Student: The target is the UpxY family transcription antiterminator from *Odoribacter splanchnicus*, possibly just one domain of it.

Target sequence: MESVFSWYAVYTAARAEKKVKERLDQIGIENYLPLRTEYRVWSDRKKKVSVPLISGYIFVHIKEETFVPVLTTPGVVTFLKEKGKAVAIPAEQIERLRFVENQADEPLEISYEDIPAGTLVEVVRGKLGIFSKCP

The binder is a nanobody, and both chains are numbered straight along the sequences shown.

Starting design: QVKLEESGGGLVQAGRSLRLSCAASEHTFSTYSMGWFRQAPGKERESVAVIFVSTGGPSYADSVKGRFTISRDNAKKTLYLQMNSLKPEDTAVYYCAAMDVSTGKADSWGQGTQVTVSS

Predicted structure:
């Protein structure tokens, strides 16, 4: 049986999400870092900046043999795990997150009240009530 | 080992288009992720567009999304980057790369082609 590609959530060091994305791109590992636009003022001008929609997370689309290259990428802390094993995220959940990102032209309000009491396998939280791993 | 050669760079006015090509000297691209990267003077190399082996679909840097299109022709063993609506900020040396995910390093890079966008 061939191993298959699955999506996994990866914790990164604080404010390292974009650097991790760049490093993963350079080694050919498919990844998804949802972003939102934020406006910031520098001295006498306003500037658009892109910031992670979900702080501390990036998603990777890999086979199991690629876990080690991901873990050894600078800025990567660990995979989101359940009982010591990386948690595969259904592709439908990633597509829902892409939809949310496409609508995020303004800051999103993140409310934990919109998400039922989660498990350690909950990957993404937000107002849209998305994301759990299927057991 | 894949040998890569970029072409199609040059000097163009802002708002114009260029098409970059990356010719491979060997076998099919189907076993590698491939991409275009760029480096402006004094800056780190950054990804522009990548086609991943996992899906065959492209991912783009936010700064080029909607303006650039990556594609590949496996029969011709050529990777393309169509760059529309060019801006001075796009000025850089553009590199083609083939990447073997198992090594955790990019295996092959081209020598680069200069793109200069004047205002």
């Amino acid at each position: 049986m061939e191993s298959v590609f699955s999506w996994y959530a990866v914790y990164t060091a604080a404010r390292a999400e974009k650097k991790v994305k760049e490093r993963l791109d350079q080694i050919g590992i498919e990844n998804y870092l949802p972003l939102r636009t934020e406006y910031r003022v520098w001295s006498d001008r306003k500037k658009k900046v892109s910031v992670p929609l979900i702080s501390g997370y990036i998603f990777v689309h890999i086979k199991e043999e690629t876990f080690v290259p991901v873990l050894t990428t600078p800025g990567v802390v660990t995979f989101l795990k359940e009982k010591g094993k990386a948690v595969a995220i259904p592709a439908e959940q990633i597509e829902r997150l892409r939809f949310v990102e496409n609508q995020a032209d303004e800051p999103l309000e993140i409310s934990y009240e919109d998400i039922p009491a989660g498990t350690l396998v909950e990957v993404v939280r937000g107002k849209l009530g998305i994301f759990s791993k299927c057991p | 080992q894949v040998k890569l050669e970029e072409s199609g760079g040059g000097l163009v006015q802002a708002g114009r288009s260029l098409r970059l090509s990356c010719a491979a000297s060997e076998h099919t691209f189907s076993t590698y992720s491939m991409g275009w990267f760029r480096q402006a003077p004094g800056k780190e190399r950054e990804s522009v567009a990548v086609i991943f082996v996992s899906t065959g679909g492209p991912s783009y840097a936010d700064s080029v999304k909607g303006r650039f299109t990556i594609s590949r022709d496996n029969a011709k063993k050529t990777l393309y980057l169509q760059m529309n609506s060019l801006k001075p900020e796009d000025t850089a040396v553009y590199y083609c790369a083939a990447m073997d995910v198992s090594t955790g390093k990019a295996d092959s890079w081209g020598q680069g082609t200069q793109v200069t966008v004047s205002s």

Tutor: Every structure and binding effect we discuss is computed, not measured, and may be mistaken.

Student: Quick sanity check on M99Q, in CDR3: gain, loss, or wash?

Tutor: Loss, and a large one by prediction. In the starting design, the binder's M99 lies against Q26, I27 and G28 of the target, where a helix runs into a loop. With Q99 the model finds no placement it trusts, so there are no new contacts to compare. Glutamine is about as long as methionine but polar, which probably suits the patch around I27 less well. The working design stays as it is.

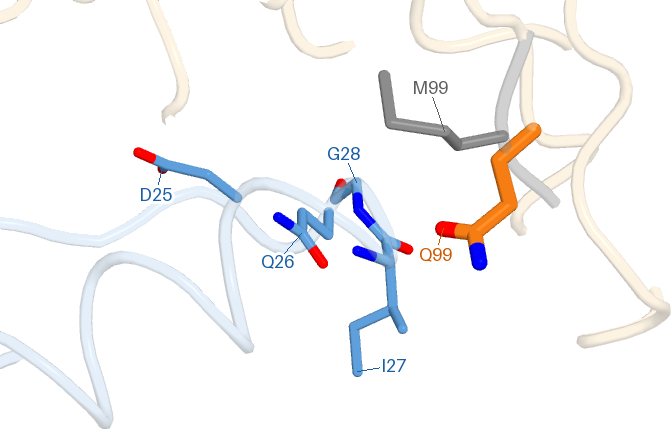
M99Q laid onto the earlier design's pose, with the old side chain gray, the new one orange and target residues D25, Q26, I27 and G28 blue. The close-ups each come from a single predicted structure, whose polar contacts are dashed; a bond that most other predictions lack is treated as absent in the text.

Student: Is the G104A variant, also in CDR3, worse at binding than the running best?

Tutor: No, the two are predicted to be comparable. G104 only grazes the target's I27 and P69. A104 rests more firmly on P69, as an added methyl group might allow, but that small nonpolar contact brings no predicted benefit. The mutation isn't carried forward.

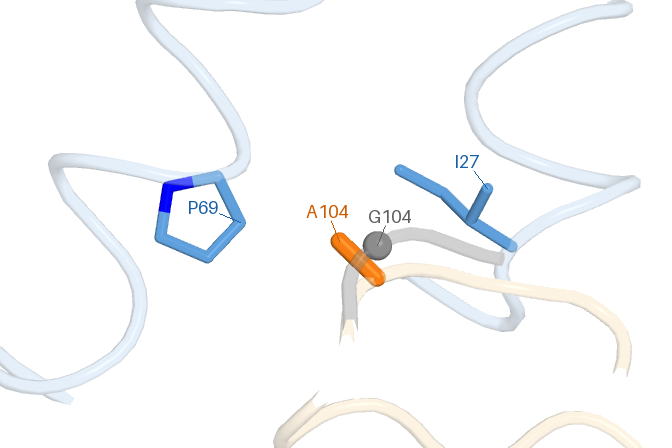
G104A in close-up, with target residues I27 and P69.

Student: Rate F52L, in CDR2: helps, hurts, or neutral?

Tutor: Hurts, badly, according to the model. F52 covers G28, I29 and E30, three neighbors in a target loop. Once leucine takes its place, the predicted complex loses its definition and no contacts can be read with confidence. Leucine is still greasy but lacks the flat aromatic ring, so the ring itself may matter here. F52 stays.

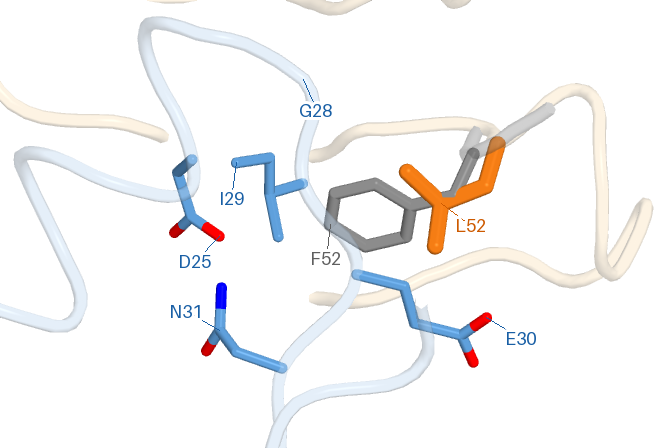
F52L laid onto the earlier design's pose, with target residues D25, G28, I29, E30 and N31.

Student: Quick sanity check on F52M: gain, loss, or wash? Methionine is longer than leucine.

Tutor: Loss, again predicted to be large. F52 has the same three loop residues to cover, and M52 yields no dependable pose either. Methionine is nonpolar and has good reach, yet it isn't aromatic. That fits the idea that greasiness alone is not enough at this position. The working design keeps its phenylalanine.

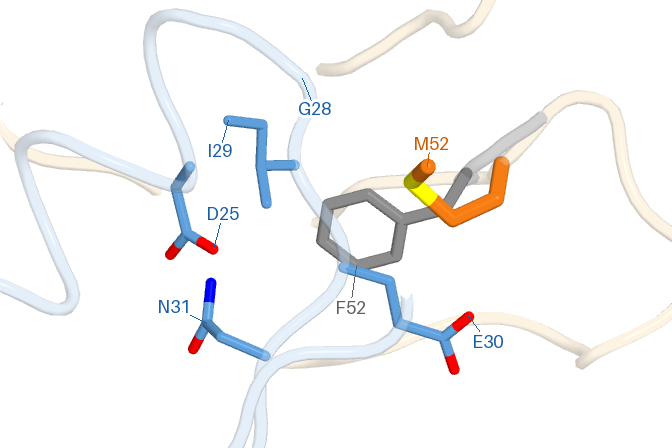
F52M laid onto the earlier design's pose, with target residues D25, G28, I29, E30 and N31.

Student: Is the V101F variant worse at binding than the running best? This one is in CDR3.

Tutor: Yes, it's predicted to be worse, though not drastically. V101 sits snugly against the target's G28 and I29. F101 is placed with confidence but makes only glancing contact with F5, G28 and T66, and its hold on I29 is gone. The larger ring is probably too big for the spot that valine fills. V101 remains.

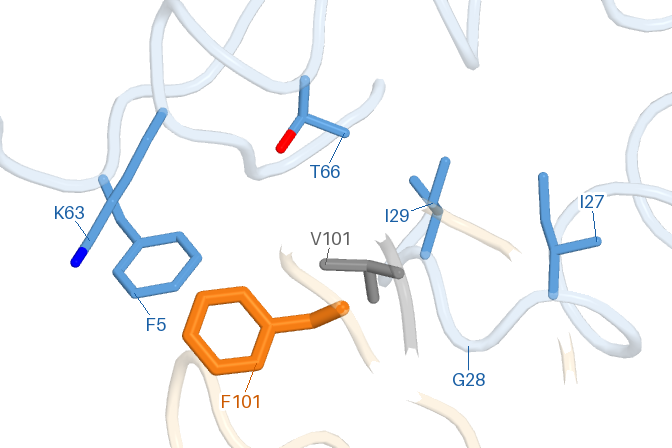
V101F in close-up, with target residues F5, I27, G28, I29, K63 and T66.

Student: Rate S33N, in CDR1: helps, hurts, or neutral?

Tutor: Hurts, and the predicted drop is large. S33 hydrogen-bonds to the backbone of the target's G28 and also nestles against that glycine. N33 keeps the hydrogen bond but loses the close packing. Elsewhere, V50 now packs on D25, S54 bonds to H61 and G56 bonds to E30 through its backbone. In exchange, R45's backbone bond to Q26 goes, as does the packing of S54 on H61 and of T55 on E30. Asparagine's extra size may be what unsettles the fit, so the mutation is dropped.

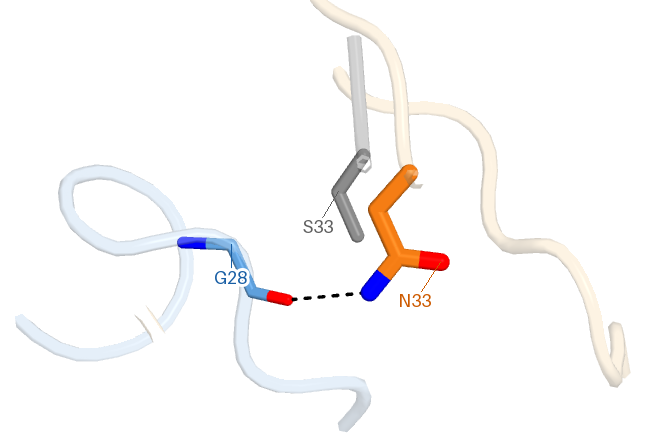
S33N in close-up, with target residue G28.

Student: Quick sanity check on M99D: gain, loss, or wash?

Tutor: Loss, a large one in the predictions. M99 has the same job as before, lying over Q26, I27 and G28, and with D99 the model can't settle on a binding pose. Aspartate is shorter than methionine and charged, so it is likely a poor partner for a patch that includes isoleucine. M99 is retained.

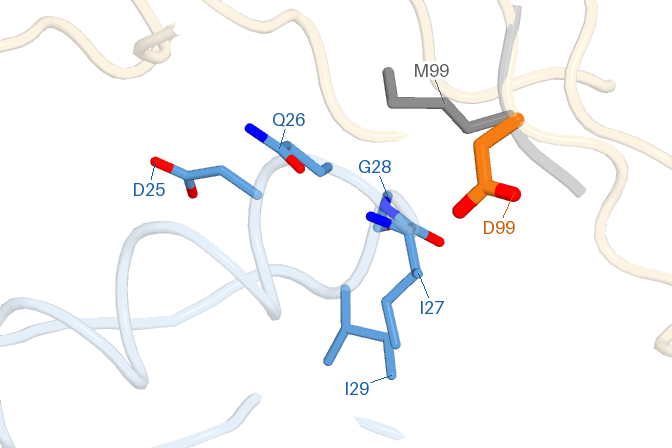
M99D laid onto the earlier design's pose, with target residues D25, Q26, I27, G28 and I29.

Student: Is the S33L variant worse at binding than the running best?

Tutor: Yes, far worse by prediction. S33 both bonds to G28's backbone and packs on that residue. Leucine's side chain can't hydrogen-bond, and it is much bulkier than serine. Either property could be the problem, and the model offers no trustworthy pose that would separate them. S33 stays put.

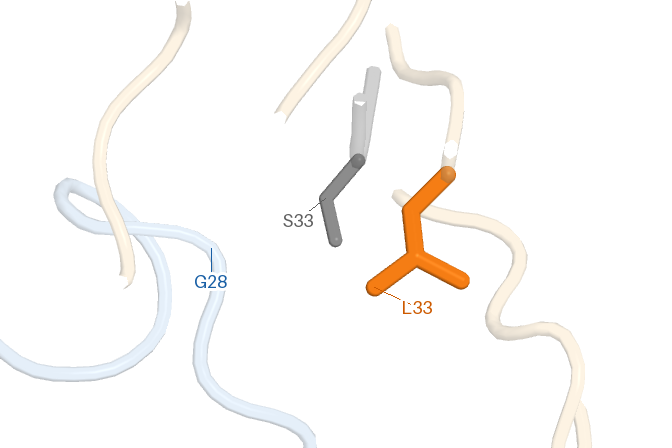
S33L in close-up, with target residue G28.

Student: Rate T55S, in CDR2: helps, hurts, or neutral?

Tutor: Helps, on the model's ranking. T55 hydrogen-bonds to the target's E30 and packs against it. S55 keeps the hydrogen bond and gives up the packing, so the contact list alone doesn't show where the gain comes from. Serine is threonine without a methyl group, and the smaller side chain may simply sit more comfortably beside E30. This mutation is carried forward, and the working design now has S55.

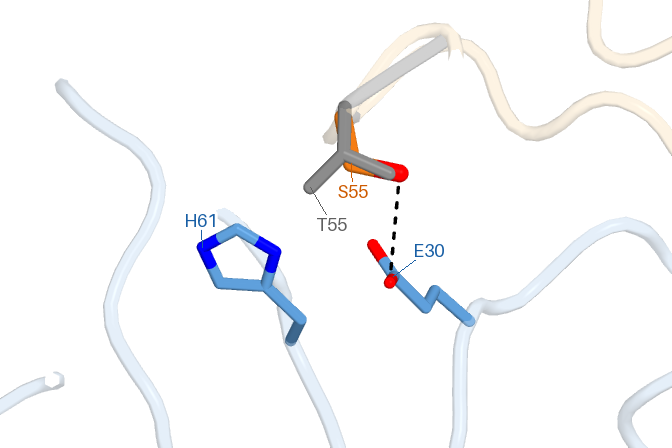
T55S in close-up, with target residues E30 and H61.

Student: Quick sanity check on S33T, made on top of T55S: gain, loss, or wash?

Tutor: Loss, a plain one in the predictions. T33 still packs on the target's G28, but the hydrogen bond to that residue's backbone is gone. Threonine also has a hydroxyl, so the chemistry to make the bond is present. The added methyl group probably prevents the side chain from settling as serine does. The working design keeps S33.

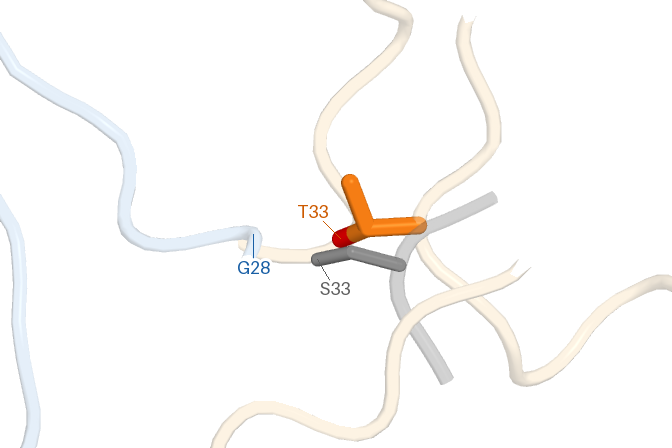
S33T in close-up, with target residue G28.

Student: Is the T103D variant, in CDR3, worse at binding than the running best?

Tutor: Yes, it's predicted to be worse. T103 touches the target's P69 only lightly, and D103 has no lasting contact with the target at all. Losing so slight a touch hardly accounts for the drop, and the contacts offer no better explanation. T103 stays.

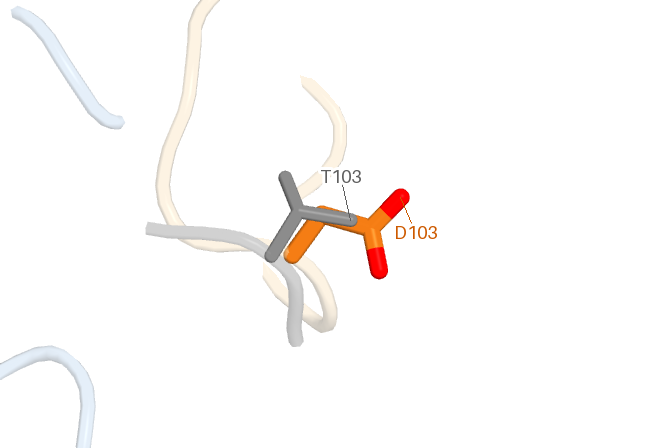
T103D in close-up, with no target residue near enough to be drawn.

Student: Rate F52L again, now that S55 is in place: helps, hurts, or neutral?

Tutor: Hurts, and the predicted loss is again large. F52 still spans G28, I29 and E30 in the working design, and L52 still leaves the model without a reliable pose. The nearby change at position 55 hasn't made leucine acceptable, which is consistent with a need for an aromatic ring. F52 is kept.

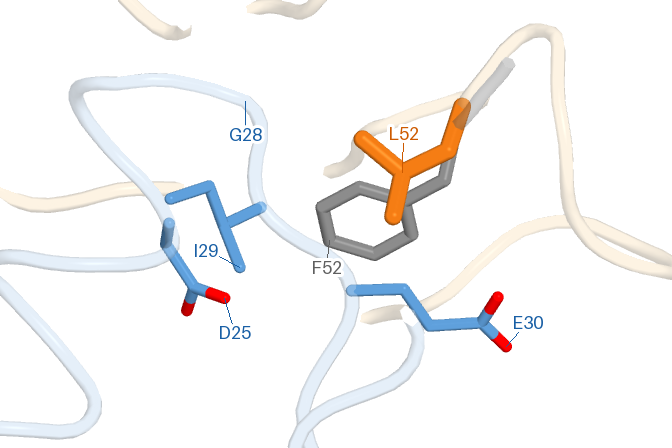
F52L laid onto the earlier design's pose, with target residues D25, G28, I29 and E30.

Student: Quick sanity check on S54Y, in CDR2: gain, loss, or wash?

Tutor: Loss, and the model ranks it far down. S54 packs on the target's F5 and H61 and hydrogen-bonds to E30. Y54 keeps the packing but loses the bond. The disturbance also spreads: S33 loses both its bond to and its packing on G28, and M99 no longer rests on Q26. Two new contacts, V50 on D25 and a hydrogen bond from S59 to K21, don't make up for that. Tyrosine's bulk probably shifts the binder out of its earlier fit. S54 remains.

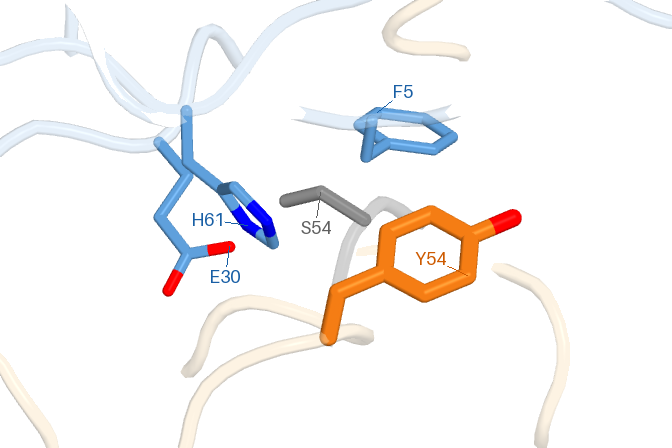
S54Y in close-up, with target residues F5, E30 and H61.

Student: Is the F52R variant worse at binding than the running best? Arginine would at least bring a positive charge near E30.

Tutor: Yes, far worse in the predictions. F52 lies over G28 and I29 as well as E30, and R52 gives no pose worth trusting. Any attraction between arginine and glutamate evidently doesn't rescue the variant, perhaps because a charged chain can't replace an aromatic ring over the rest of the patch. The working design is unchanged.

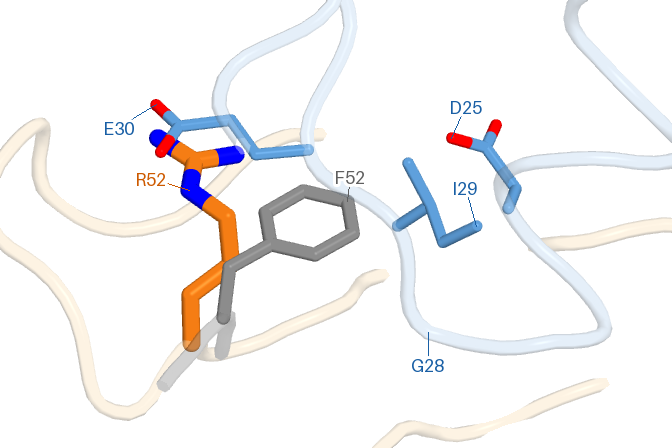
F52R laid onto the earlier design's pose, with target residues D25, G28, I29 and E30.

Student: Rate V53D, next door in CDR2: helps, hurts, or neutral?

Tutor: Hurts, with a large predicted loss. V53 merely brushes the target's F5, so little direct contact is at stake. Even so, D53 leaves the model with no convincing pose. A negative charge beside a phenylalanine is unfavorable, which may be part of the reason. V53 stays.

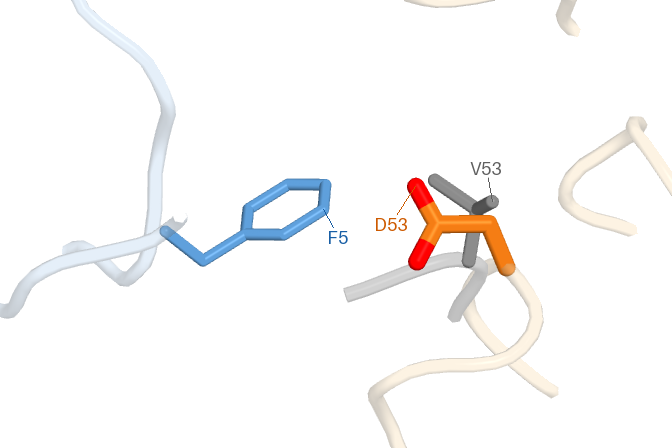
V53D laid onto the earlier design's pose, with target residue F5.

Student: Quick sanity check on A106L, at the far end of CDR3: gain, loss, or wash?

Tutor: Gain, a plain one by prediction. A106 skims the target's Q26 and I27, whereas L106 has no lasting contact of its own. The changes appear elsewhere. S59 now hydrogen-bonds to D25, and V101's backbone bonds to T66. Meanwhile F37 stops packing on D25, and the backbone bonds from R45 to Q26 and from S47 to E22 disappear. With contacts both won and lost, the list doesn't really explain the improvement. L106 joins S55 in the working design.

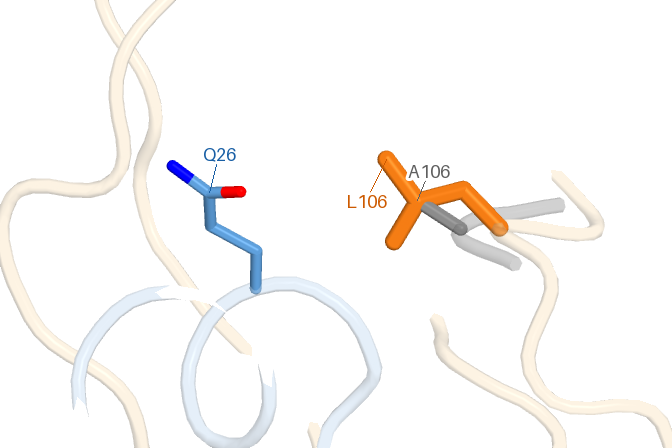
A106L in close-up, with target residue Q26.

Student: Is the G57S variant, in CDR2, worse at binding than the running best?

Tutor: No, it's predicted to be better. G57 has no steady contact with the target, while S57 just reaches E30. A small polar side chain is compatible with that acidic neighbor, though so light a touch may not be the whole story. S57 is carried forward too.

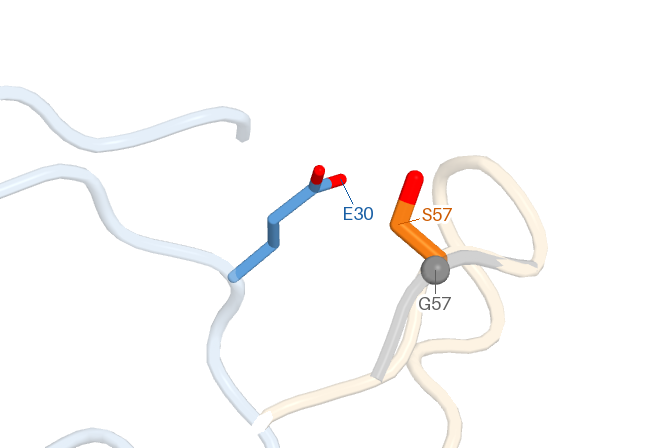
G57S in close-up, with target residue E30.

Student: So where does the working design end up?

Tutor: It carries T55S, A106L and G57S, and it's the overall best, predicted to bind far better than the starting design.

Final design: QVKLEESGGGLVQAGRSLRLSCAASEHTFSTYSMGWFRQAPGKERESVAVIFVSSGSPSYADSVKGRFTISRDNAKKTLYLQMNSLKPEDTAVYYCAAMDVSTGKLDSWGQGTQVTVSS

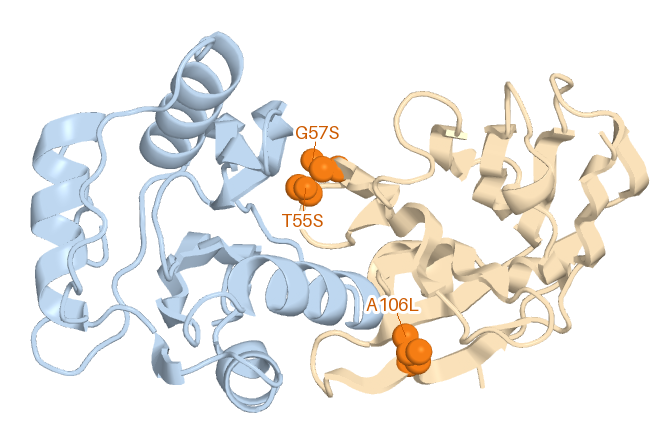
The whole final complex, with the target pale blue, the binder pale orange and the side chains that differ from the start shown as orange spheres.

Student: What does this target want from a binder?

Tutor: The predictions favor a binder centered on the stretch from D25 to E30. Position 52 should be phenylalanine, since leucine, methionine and arginine all fail there. Position 99 calls for methionine over I27 and G28, and neither polar glutamine nor charged aspartate can stand in. Position 101 suits valine better than the bulkier phenylalanine.

Position 33 wants serine, small enough to pack on G28 and able to bond to its backbone. Asparagine, threonine and leucine each lose out. Around E30, small hydroxyl side chains do well: serine at 54, 55 and 57, with tyrosine at 54 predicted to be costly. Leucine at 106 is favored too, but for reasons the contacts leave open.

What should be avoided is bulk at 33, 54 and 101, and a negative charge at 53, 99 or 103. Position 104 seems tolerant, at least of alanine.